Reading a minibinder's interface, one mutant at a time

The target is a transposase IS200-like domain-containing protein from Acidobacteriota, possibly a single domain of it: MPSPRFPYIPGELQFITSSVYRRAPLFRSERFCRCFADTLAEARKATGSLLIGWVLMPDHFHLLLKPESAEATSRIIQRLKSRTATSILKELRENQDRKWRRKMLARLALPPAVHDESHHRLWQRRFYPYGIYSEKKQLEKLDYMHHNPVARRLVSSPGEWSWSSWRFYFLEDSTLIAMDRVG

The starting design is a 71-residue minibinder: MSKKEKLKEEKRRLIERWGKRFGFTLEEFYSGKGPNFKKPSLRFYFFLRLTKIARKIKEEEEEEEEEEEEE

Co-folded model of the target and the binder:
């Protein structure tokens, strides 16, 4: 079922959460993190949505976007998910001599009753948009995203986690992903 | 010093003052090993202060780009 959240209002920011299928911790792989980051950067450019914040966790991501329309959010998310799924599943399938990759591929396997062209799924089908209407809530979500890796005990400080917008906001570093500010 | 350079120094001084109070160096901050404030209100206030300076730096960069394009 679709997630009942606030309806889209032109000019609002949207906080997006999406998870890897069966919460496989794919993004413990630096190679897959780089694939995600590169794809996110390309998707931002291609769809025209403003990328305000992000964090990539081992088994899910959060984005803070300012879309031009309700359809723009769906486009950037679908593009991101489709392209990362194609690329990452291809690598997992082609390099099964590594135990970790076999485990990840097995976890991503669809049940036999599912009849589609793919026997695997990378992402859960749904994403959970949440509307942001104030600068205070914007900054709170950015803080939440940047500290999520610390809260999950992946690193000791938020700057040690390369896969978030912390470096953009604290170090003015856009080298990984070009990003945007609002207000 | 230019306006942009003055703002970057203001940012550095802010980081140094907070580092002295909360136990991190400028080097640790820029390497990403720096602040892990346990208290969320301190994290938010520090982030707010840095964000205000960063916005001013960005405004100076945009003004510089506009002046170059007019030439």
């Amino acid at each position: 079922m679709p997630s009942p959240r606030f309806p889209y209002i032109p000019g609002e920011l949207q906080f997006i959460t999406s998870s890897v299928y069966r919460r496989a911790p794919l993004f413990r792989s630096e190679r897959f993190c780089r694939c995600f980051a590169d794809t996110l950067a390309e998707a931002r450019k291609a769809t025209g949505s403003l990328l305000i914040g992000w964090v990539l966790m081992p088994d899910h991501f959060h984005l803070l976007l300012k879309p031009e329309s309700a359809e723009a959010t769906s486009r950037i998310i679908q593009r991101l998910k489709s392209r990362t799924a194609t690329s990452i599943l291809k690598e997992l399938r082609e390099n099964q001599d590594r135990k970790w990759r076999r485990k990840m591929l097995a976890r991503l396997a669809l049940p036999p009753a599912v009849h589609d062209e793919s026997h695997h799924r990378l992402w859960q089908r749904r994403f959970y948009p949440y509307g942001i209407y104030s600068e205070k809530k914007q900054l709170e979500k950015l803080d939440y995203m940047h500290h999520n890796p610390v809260a999950r005990r992946l690193v000791s400080s938020p700057g040690e986690w390369s896969w978030s917008s912390w470096r953009f906001y604290f170090l003015e570093d856009s080298t990984l992903i070009a990003m945007d500010r609002v207000g | 010093m230019s306006k942009k350079e003055k703002l970057k120094e203001e940012k550095r001084r802010l980081i140094e003052r907070w580092g002295k109070r909360f136990g991190f160096t400028l080097e640790e901050f820029y390497s990403g090993k720096g602040p892990n404030f346990k208290k969320p209100s301190l994290r938010f206030y520090f982030f707010l202060r840095l964000t205000k300076i960063a916005r001013k730096i960005k405004e100076e960069e945009e003004e510089e780009e506009e002046e170059e394009e007019e030439e």

The binder's third helix lies against target Leu139, Leu142, Asp143, His147, Tyr169 and Phe170. Its second helix meets target Trp166, Phe170 and Leu171, the loop between them hydrogen-bonds to target Ser156, Ser157 and Glu160, and its first helix reaches target Glu172. All structures and binding outcomes here are computed predictions rather than measurements.

Q: Binder loop residue Gly32 hydrogen-bonds through its backbone to target Ser157 and Glu160. Is glycine 32 to alanine an upgrade or a downgrade?

A: A large predicted downgrade, so the starting design stays. No reliable binding arrangement emerges. The loop may need a backbone shape or close approach that only glycine allows.

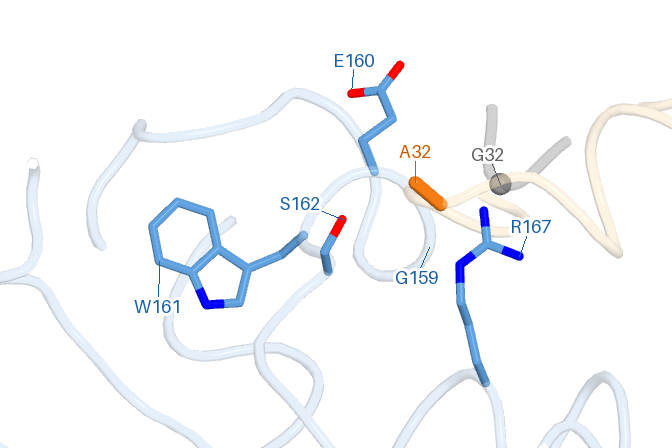
Glycine 32 to alanine, overlaid on the earlier pose, with the old residue gray, the new orange, and target residues including Gly159 and Glu160 blue. The close-ups each come from a single predicted structure, whose polar contacts are dashed; only those that persist from model to model count as bonds in the text.

Q: Leu50, in the binder's third helix, rests against target Phe170. How does binding shift, if at all, with leucine 50 to methionine?

A: Predicted binding shifts sharply upward, making this the best design so far. Met50 touches the same residue, but its flexible, sulfur-bearing chain may fit the aromatic ring better than branched leucine does.

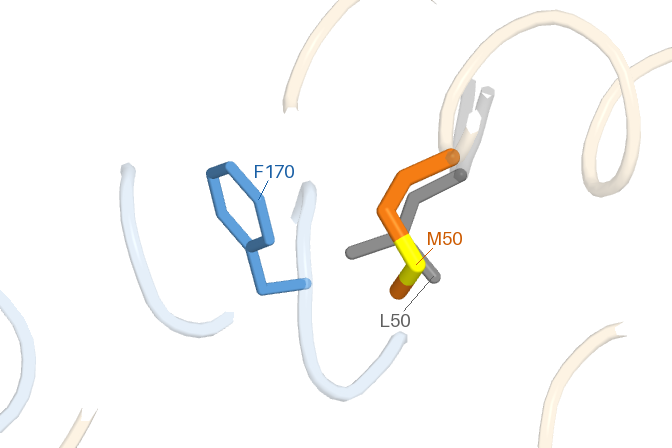
Leucine 50 to methionine, beside target Phe170.

Q: With Met50 in place, binder Gly32 makes backbone hydrogen bonds to target Ser157, Gly159 and Glu160. Is glycine 32 to alanine now expected to increase affinity?

A: No, a large decrease is expected, and glycine stays. The mutant again cannot be placed with confidence, suggesting that a gain in the helix cannot offset a disturbed loop.

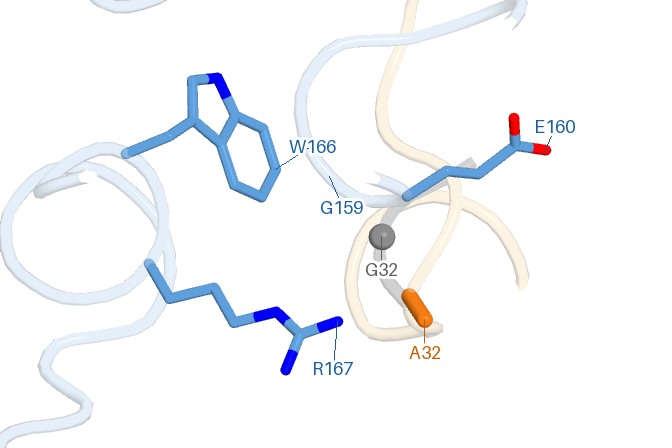
Glycine 32 to alanine, near target Gly159, Glu160, Trp166 and Arg167.

Q: Binder loop residue Pro35 only grazes target Ser157, Pro158 and Trp166. Is the proline 35 to phenylalanine mutant worse at binding than the best design so far?

A: No, they are predicted to be comparable, and proline stays. The new ring lies against target Pro158, Trp166 and Phe170, while binder Gly32 loses its bond to target Gly159. The gain and loss may cancel.

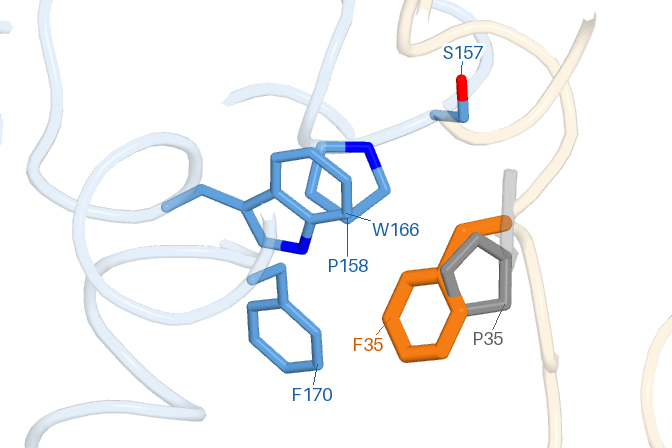
Proline 35 to phenylalanine, with target Ser157, Pro158, Trp166 and Phe170.

Q: Ala54, in the binder's third helix, scarcely reaches target Glu172 and Arg181. How does alanine 54 to glycine affect the favorability of binding?

A: It goes up in the prediction, and the mutation is kept. Gly54 has equally little contact. Elsewhere, binder Phe44 gains contact with target Asp143 and binder Phe47 with target His146, while Gly32 loses its bond to target Gly159. Glycine usually destabilizes helices, but removing the methyl group may let this one settle better.

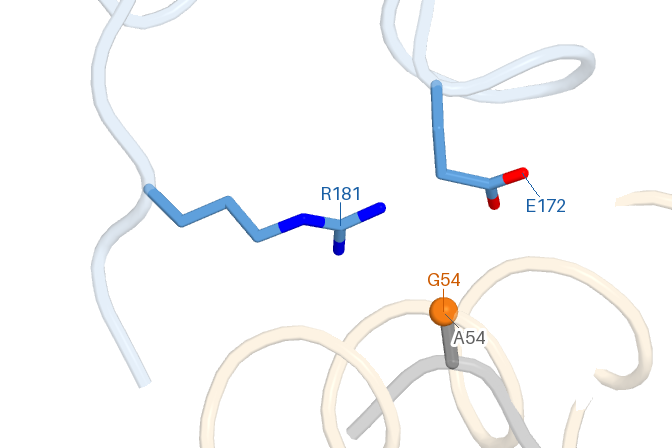
Alanine 54 to glycine, near target Glu172 and Arg181.

Q: Arg43, in the binder's third helix, forms a salt bridge with target Asp143 and a hydrogen bond to His147, lying against both. Would arginine 43 to leucine be a step backward?

A: Yes, predicted binding worsens greatly, and arginine stays. No convincing complex is found, probably because leucine supplies neither the charge nor the hydrogen-bond donors this polar patch needs.

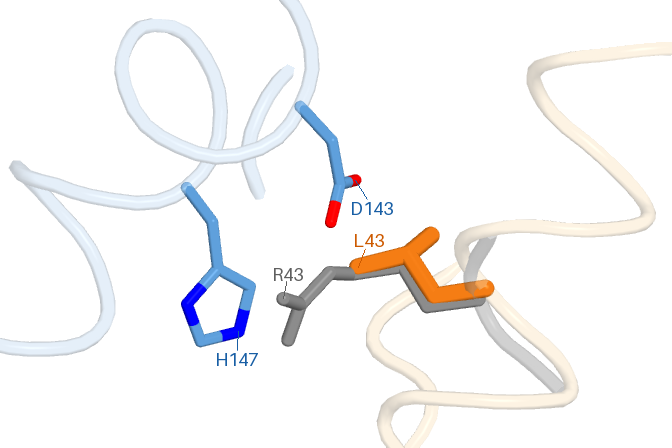
Arginine 43 to leucine, with target Asp143 and His147.

Q: Next along the binder helix, Phe44 contacts target Leu139, Glu140 and Asp143. Is phenylalanine 44 to leucine an upgrade or a downgrade?

A: Neither; it is predicted to be a sideways move and is not kept. Leucine reaches the same residues, so a ring seems dispensable here. Meanwhile, binder Asn36 loses its packing against target Ser156, and binder Arg43 its hydrogen bond to target His147.

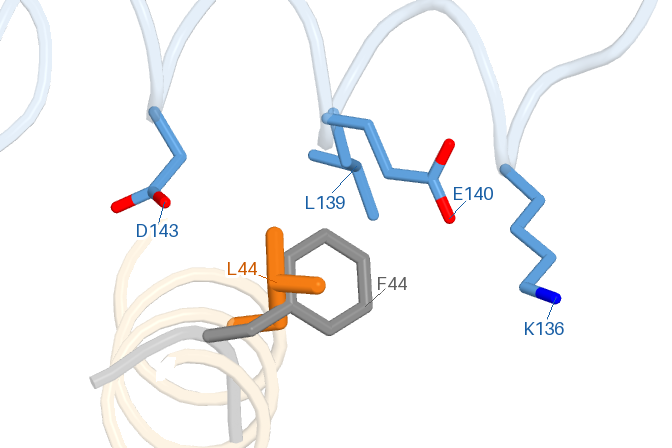
Phenylalanine 44 to leucine, with target Lys136, Leu139, Glu140 and Asp143.

Q: The backbone of binder Gly32 currently bonds to target Ser157 and Glu160. How does binding shift with glycine 32 to isoleucine?

A: It shifts far downward in the model, so glycine remains. Ile32 keeps the Glu160 bond and touches target Arg167, but loses the Ser157 bond. Binder Lys11, Phe44 and Lys58 also lose interactions with target Phe170, Asp143 and Arg181, respectively, suggesting that the added bulk displaces the binder.

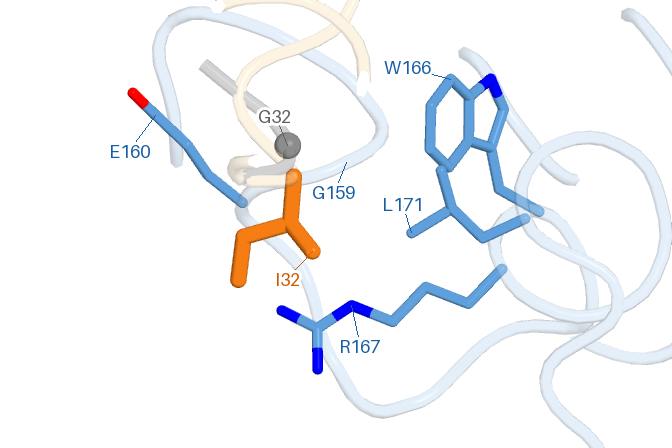
Glycine 32 to isoleucine, near target Gly159, Glu160 and Arg167.

Q: Ile57, in the binder's third helix, just brushes target Glu172. Is isoleucine 57 to arginine expected to increase affinity?

A: No, a steep decrease is expected, and isoleucine stays. The mutant has no dependable placement. Arginine could in principle pair with the glutamate, and the contacts do not explain the result.

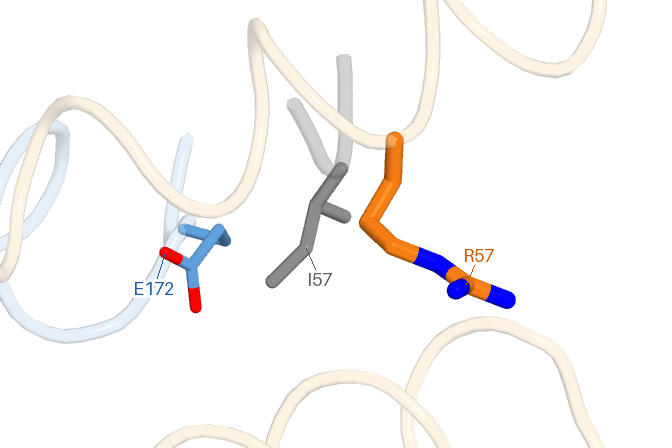
Isoleucine 57 to arginine, overlaid on the earlier pose beside target Glu172.

Q: Phe29, in the binder's second helix, sits against target Trp166, Phe170 and Leu171, while Arg55, in the third, forms a salt bridge with target Glu135. Is a mutant combining phenylalanine 29 to valine and arginine 55 to lysine worse than the best design so far?

A: No, it is predicted to bind better, and both mutations are kept. Val29 only skims target Trp166 and Leu171, Lys55 trades the salt bridge for contact with target Gly183, and binder Phe47 now reaches target Asp143. The smaller residues may let the binder seat differently, but neither can be credited alone.

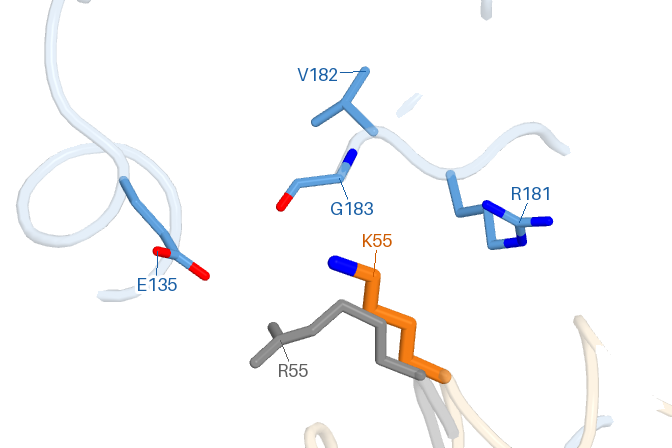
Arginine 55 to lysine, with target Glu135, Arg181, Val182 and Gly183.

Q: Binder loop residue Asn36 hydrogen-bonds to the backbone of target Ser156 and touches Ser156 and Ser157. Phe47, in the binder's third helix, contacts target Leu139, Leu142, Asp143, His146, Tyr169 and Phe170. How do asparagine 36 to alanine and phenylalanine 47 to leucine together affect the favorability of binding?

A: Its computed favorability falls sharply, and neither is kept. No trustworthy complex results. Losing the hydrogen-bonding amide, the broad ring or both could be responsible.

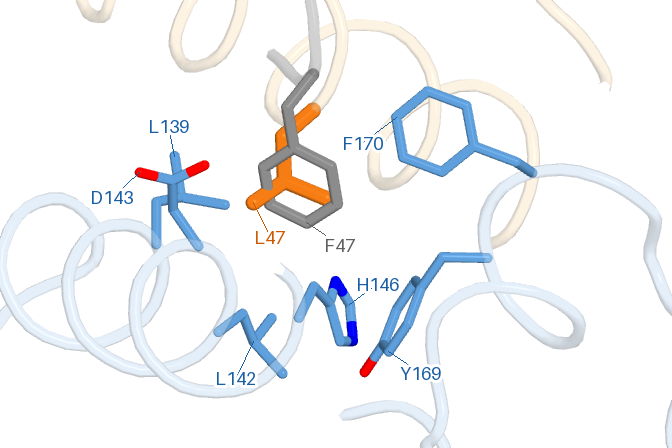
Phenylalanine 47 to leucine, among target Leu139, Leu142, Asp143, His146, Tyr169 and Phe170.

Q: Binder Gly32 still makes its backbone bonds to target Ser157 and Glu160. Would glycine 32 to threonine be a step backward?

A: Yes, modelled binding worsens greatly, and glycine stays. Thr32 keeps the Ser157 bond but swaps Glu160 for target Gly159, which it also leans against. Binder Tyr30 and Ile57 lose contact with target Leu171 and Glu172, respectively. Small, bulky and polar replacements all fare badly, so the trouble is probably having a side chain here at all.

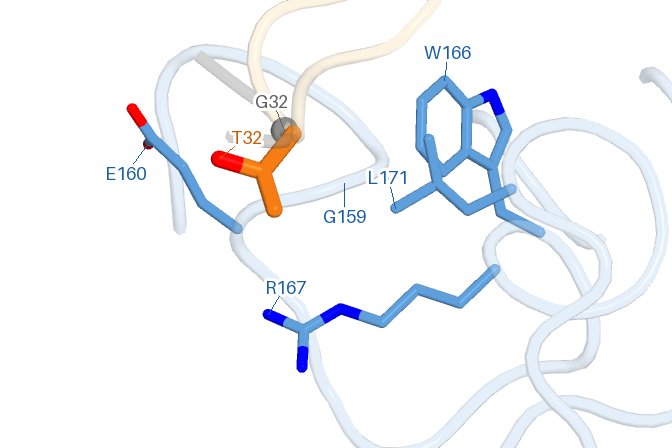
Glycine 32 to threonine, near target Gly159, Glu160 and Leu171.

Q: Binder Asn36 lies against target Ser156 and Ser157, bonding to the former's backbone. Is asparagine 36 to tyrosine an upgrade or a downgrade?

A: A large predicted downgrade, so asparagine stays. The mutant finds no clear position on the target. Tyrosine is likely too long to reproduce the compact amide's hydrogen bond.

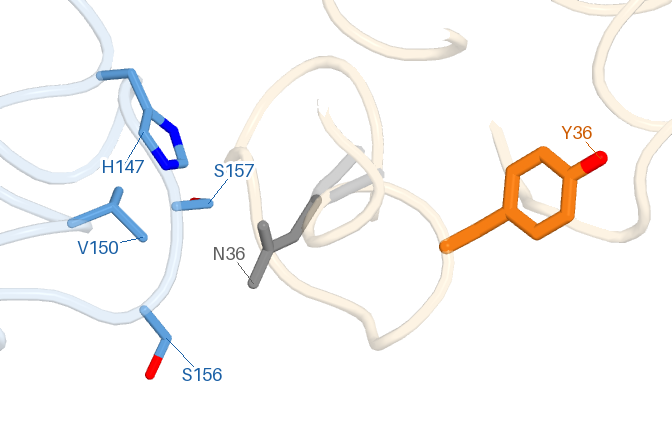
Asparagine 36 to tyrosine, overlaid on the earlier pose near target His147, Val150, Ser156 and Ser157.

Q: Binder loop residue Gly34 lightly touches target Ser157 and Trp166, and binder Ile57 now rests against target Glu172. How does binding shift with glycine 34 to phenylalanine plus isoleucine 57 to arginine?

A: Predicted binding shifts steeply downward, and both are dropped. The bound arrangement is uncertain. Arg57 already fares badly alone, so this says little about Phe34.

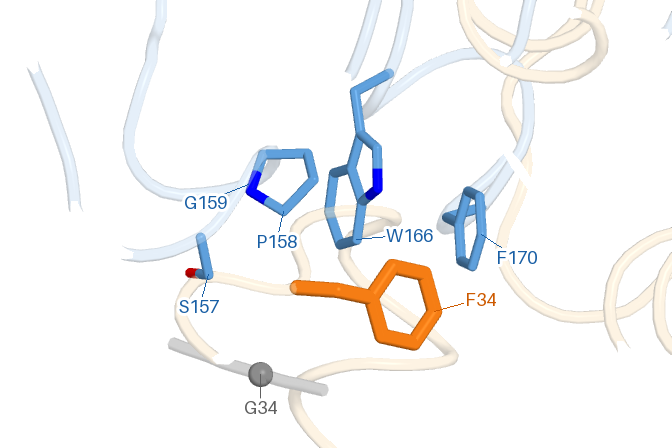
Glycine 34 to phenylalanine, overlaid on the earlier pose near target Ser157, Pro158 and Trp166.

Q: Ser31, in the binder's second helix, hardly reaches target Arg167, while binder Phe44 meets target Leu139, Glu140 and Asp143. Are serine 31 to alanine and phenylalanine 44 to tyrosine together expected to increase affinity?

A: No, a decrease is expected, and neither is kept. Ala31 remains peripheral, while Tyr44 exchanges Asp143 for target Lys136. Binder Phe47 also loses Asp143, though Gly32 gains a backbone bond to target Gly159. The added hydroxyl may nudge the helix, but the mutations' effects cannot be separated.

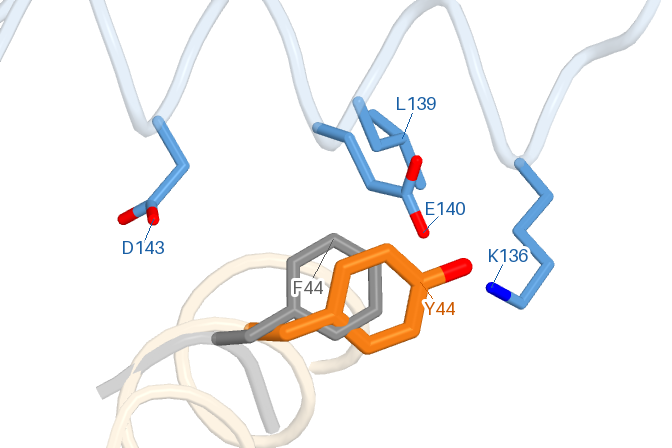
Phenylalanine 44 to tyrosine, with target Lys136, Leu139, Glu140 and Asp143.

Q: Phe46, in the binder's third helix, lies against target Phe170. Is the phenylalanine 46 to leucine mutant worse at binding than the best design so far?

A: Yes, it is predicted to be far worse, and phenylalanine stays. Leu46 still touches Phe170, and binder Lys33 gains contact with target Glu160, but binder Phe44 and Phe47 both lose target Asp143. Ring-to-ring packing may hold the helix in position.

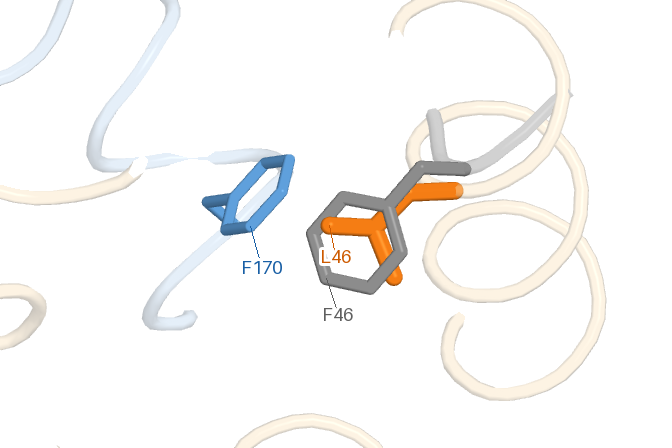
Phenylalanine 46 to leucine, beside target Phe170.

The best design overall carries Val29, Met50, Gly54 and Lys55. Its interface is modelled with confidence, and it is predicted to bind far better than the start: MSKKEKLKEEKRRLIERWGKRFGFTLEEVYSGKGPNFKKPSLRFYFFLRMTKIGKKIKEEEEEEEEEEEEE

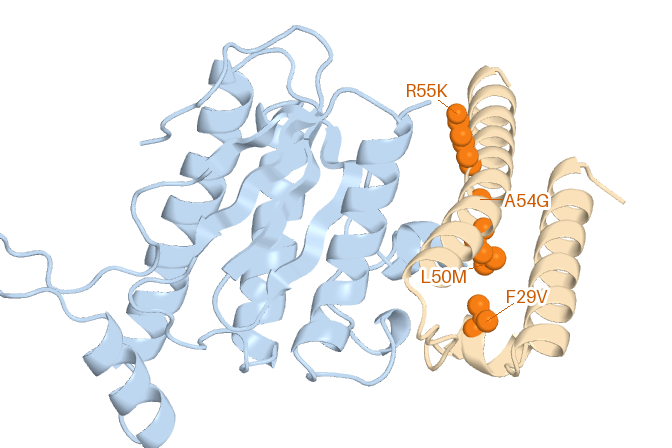
The final complex, with the target pale blue, the binder pale orange and side chains that differ from the start as orange spheres.

The predictions favor a binder helix that meets target Phe170 with an aromatic ring at position 46 and methionine rather than leucine at 50. They also favor arginine at 43, facing target Asp143 and His147. Binder Phe47 spans a broad, largely hydrophobic patch, though it is never changed alone, and position 44 accepts phenylalanine or leucine. Binder Lys11 and Tyr30 add contacts with target Phe170, Leu171 and Glu172 whose importance is untested.

In the binder loop, the predictions favor glycine at 32 for close backbone hydrogen bonding and a compact asparagine at 36. Elsewhere they favor some trimming, with glycine at 54 and the pairing of valine at 29 with lysine at 55. They argue against a side chain at 32, tyrosine at 36, leucine at 43 or 46, and arginine at 57, even with a target glutamate nearby.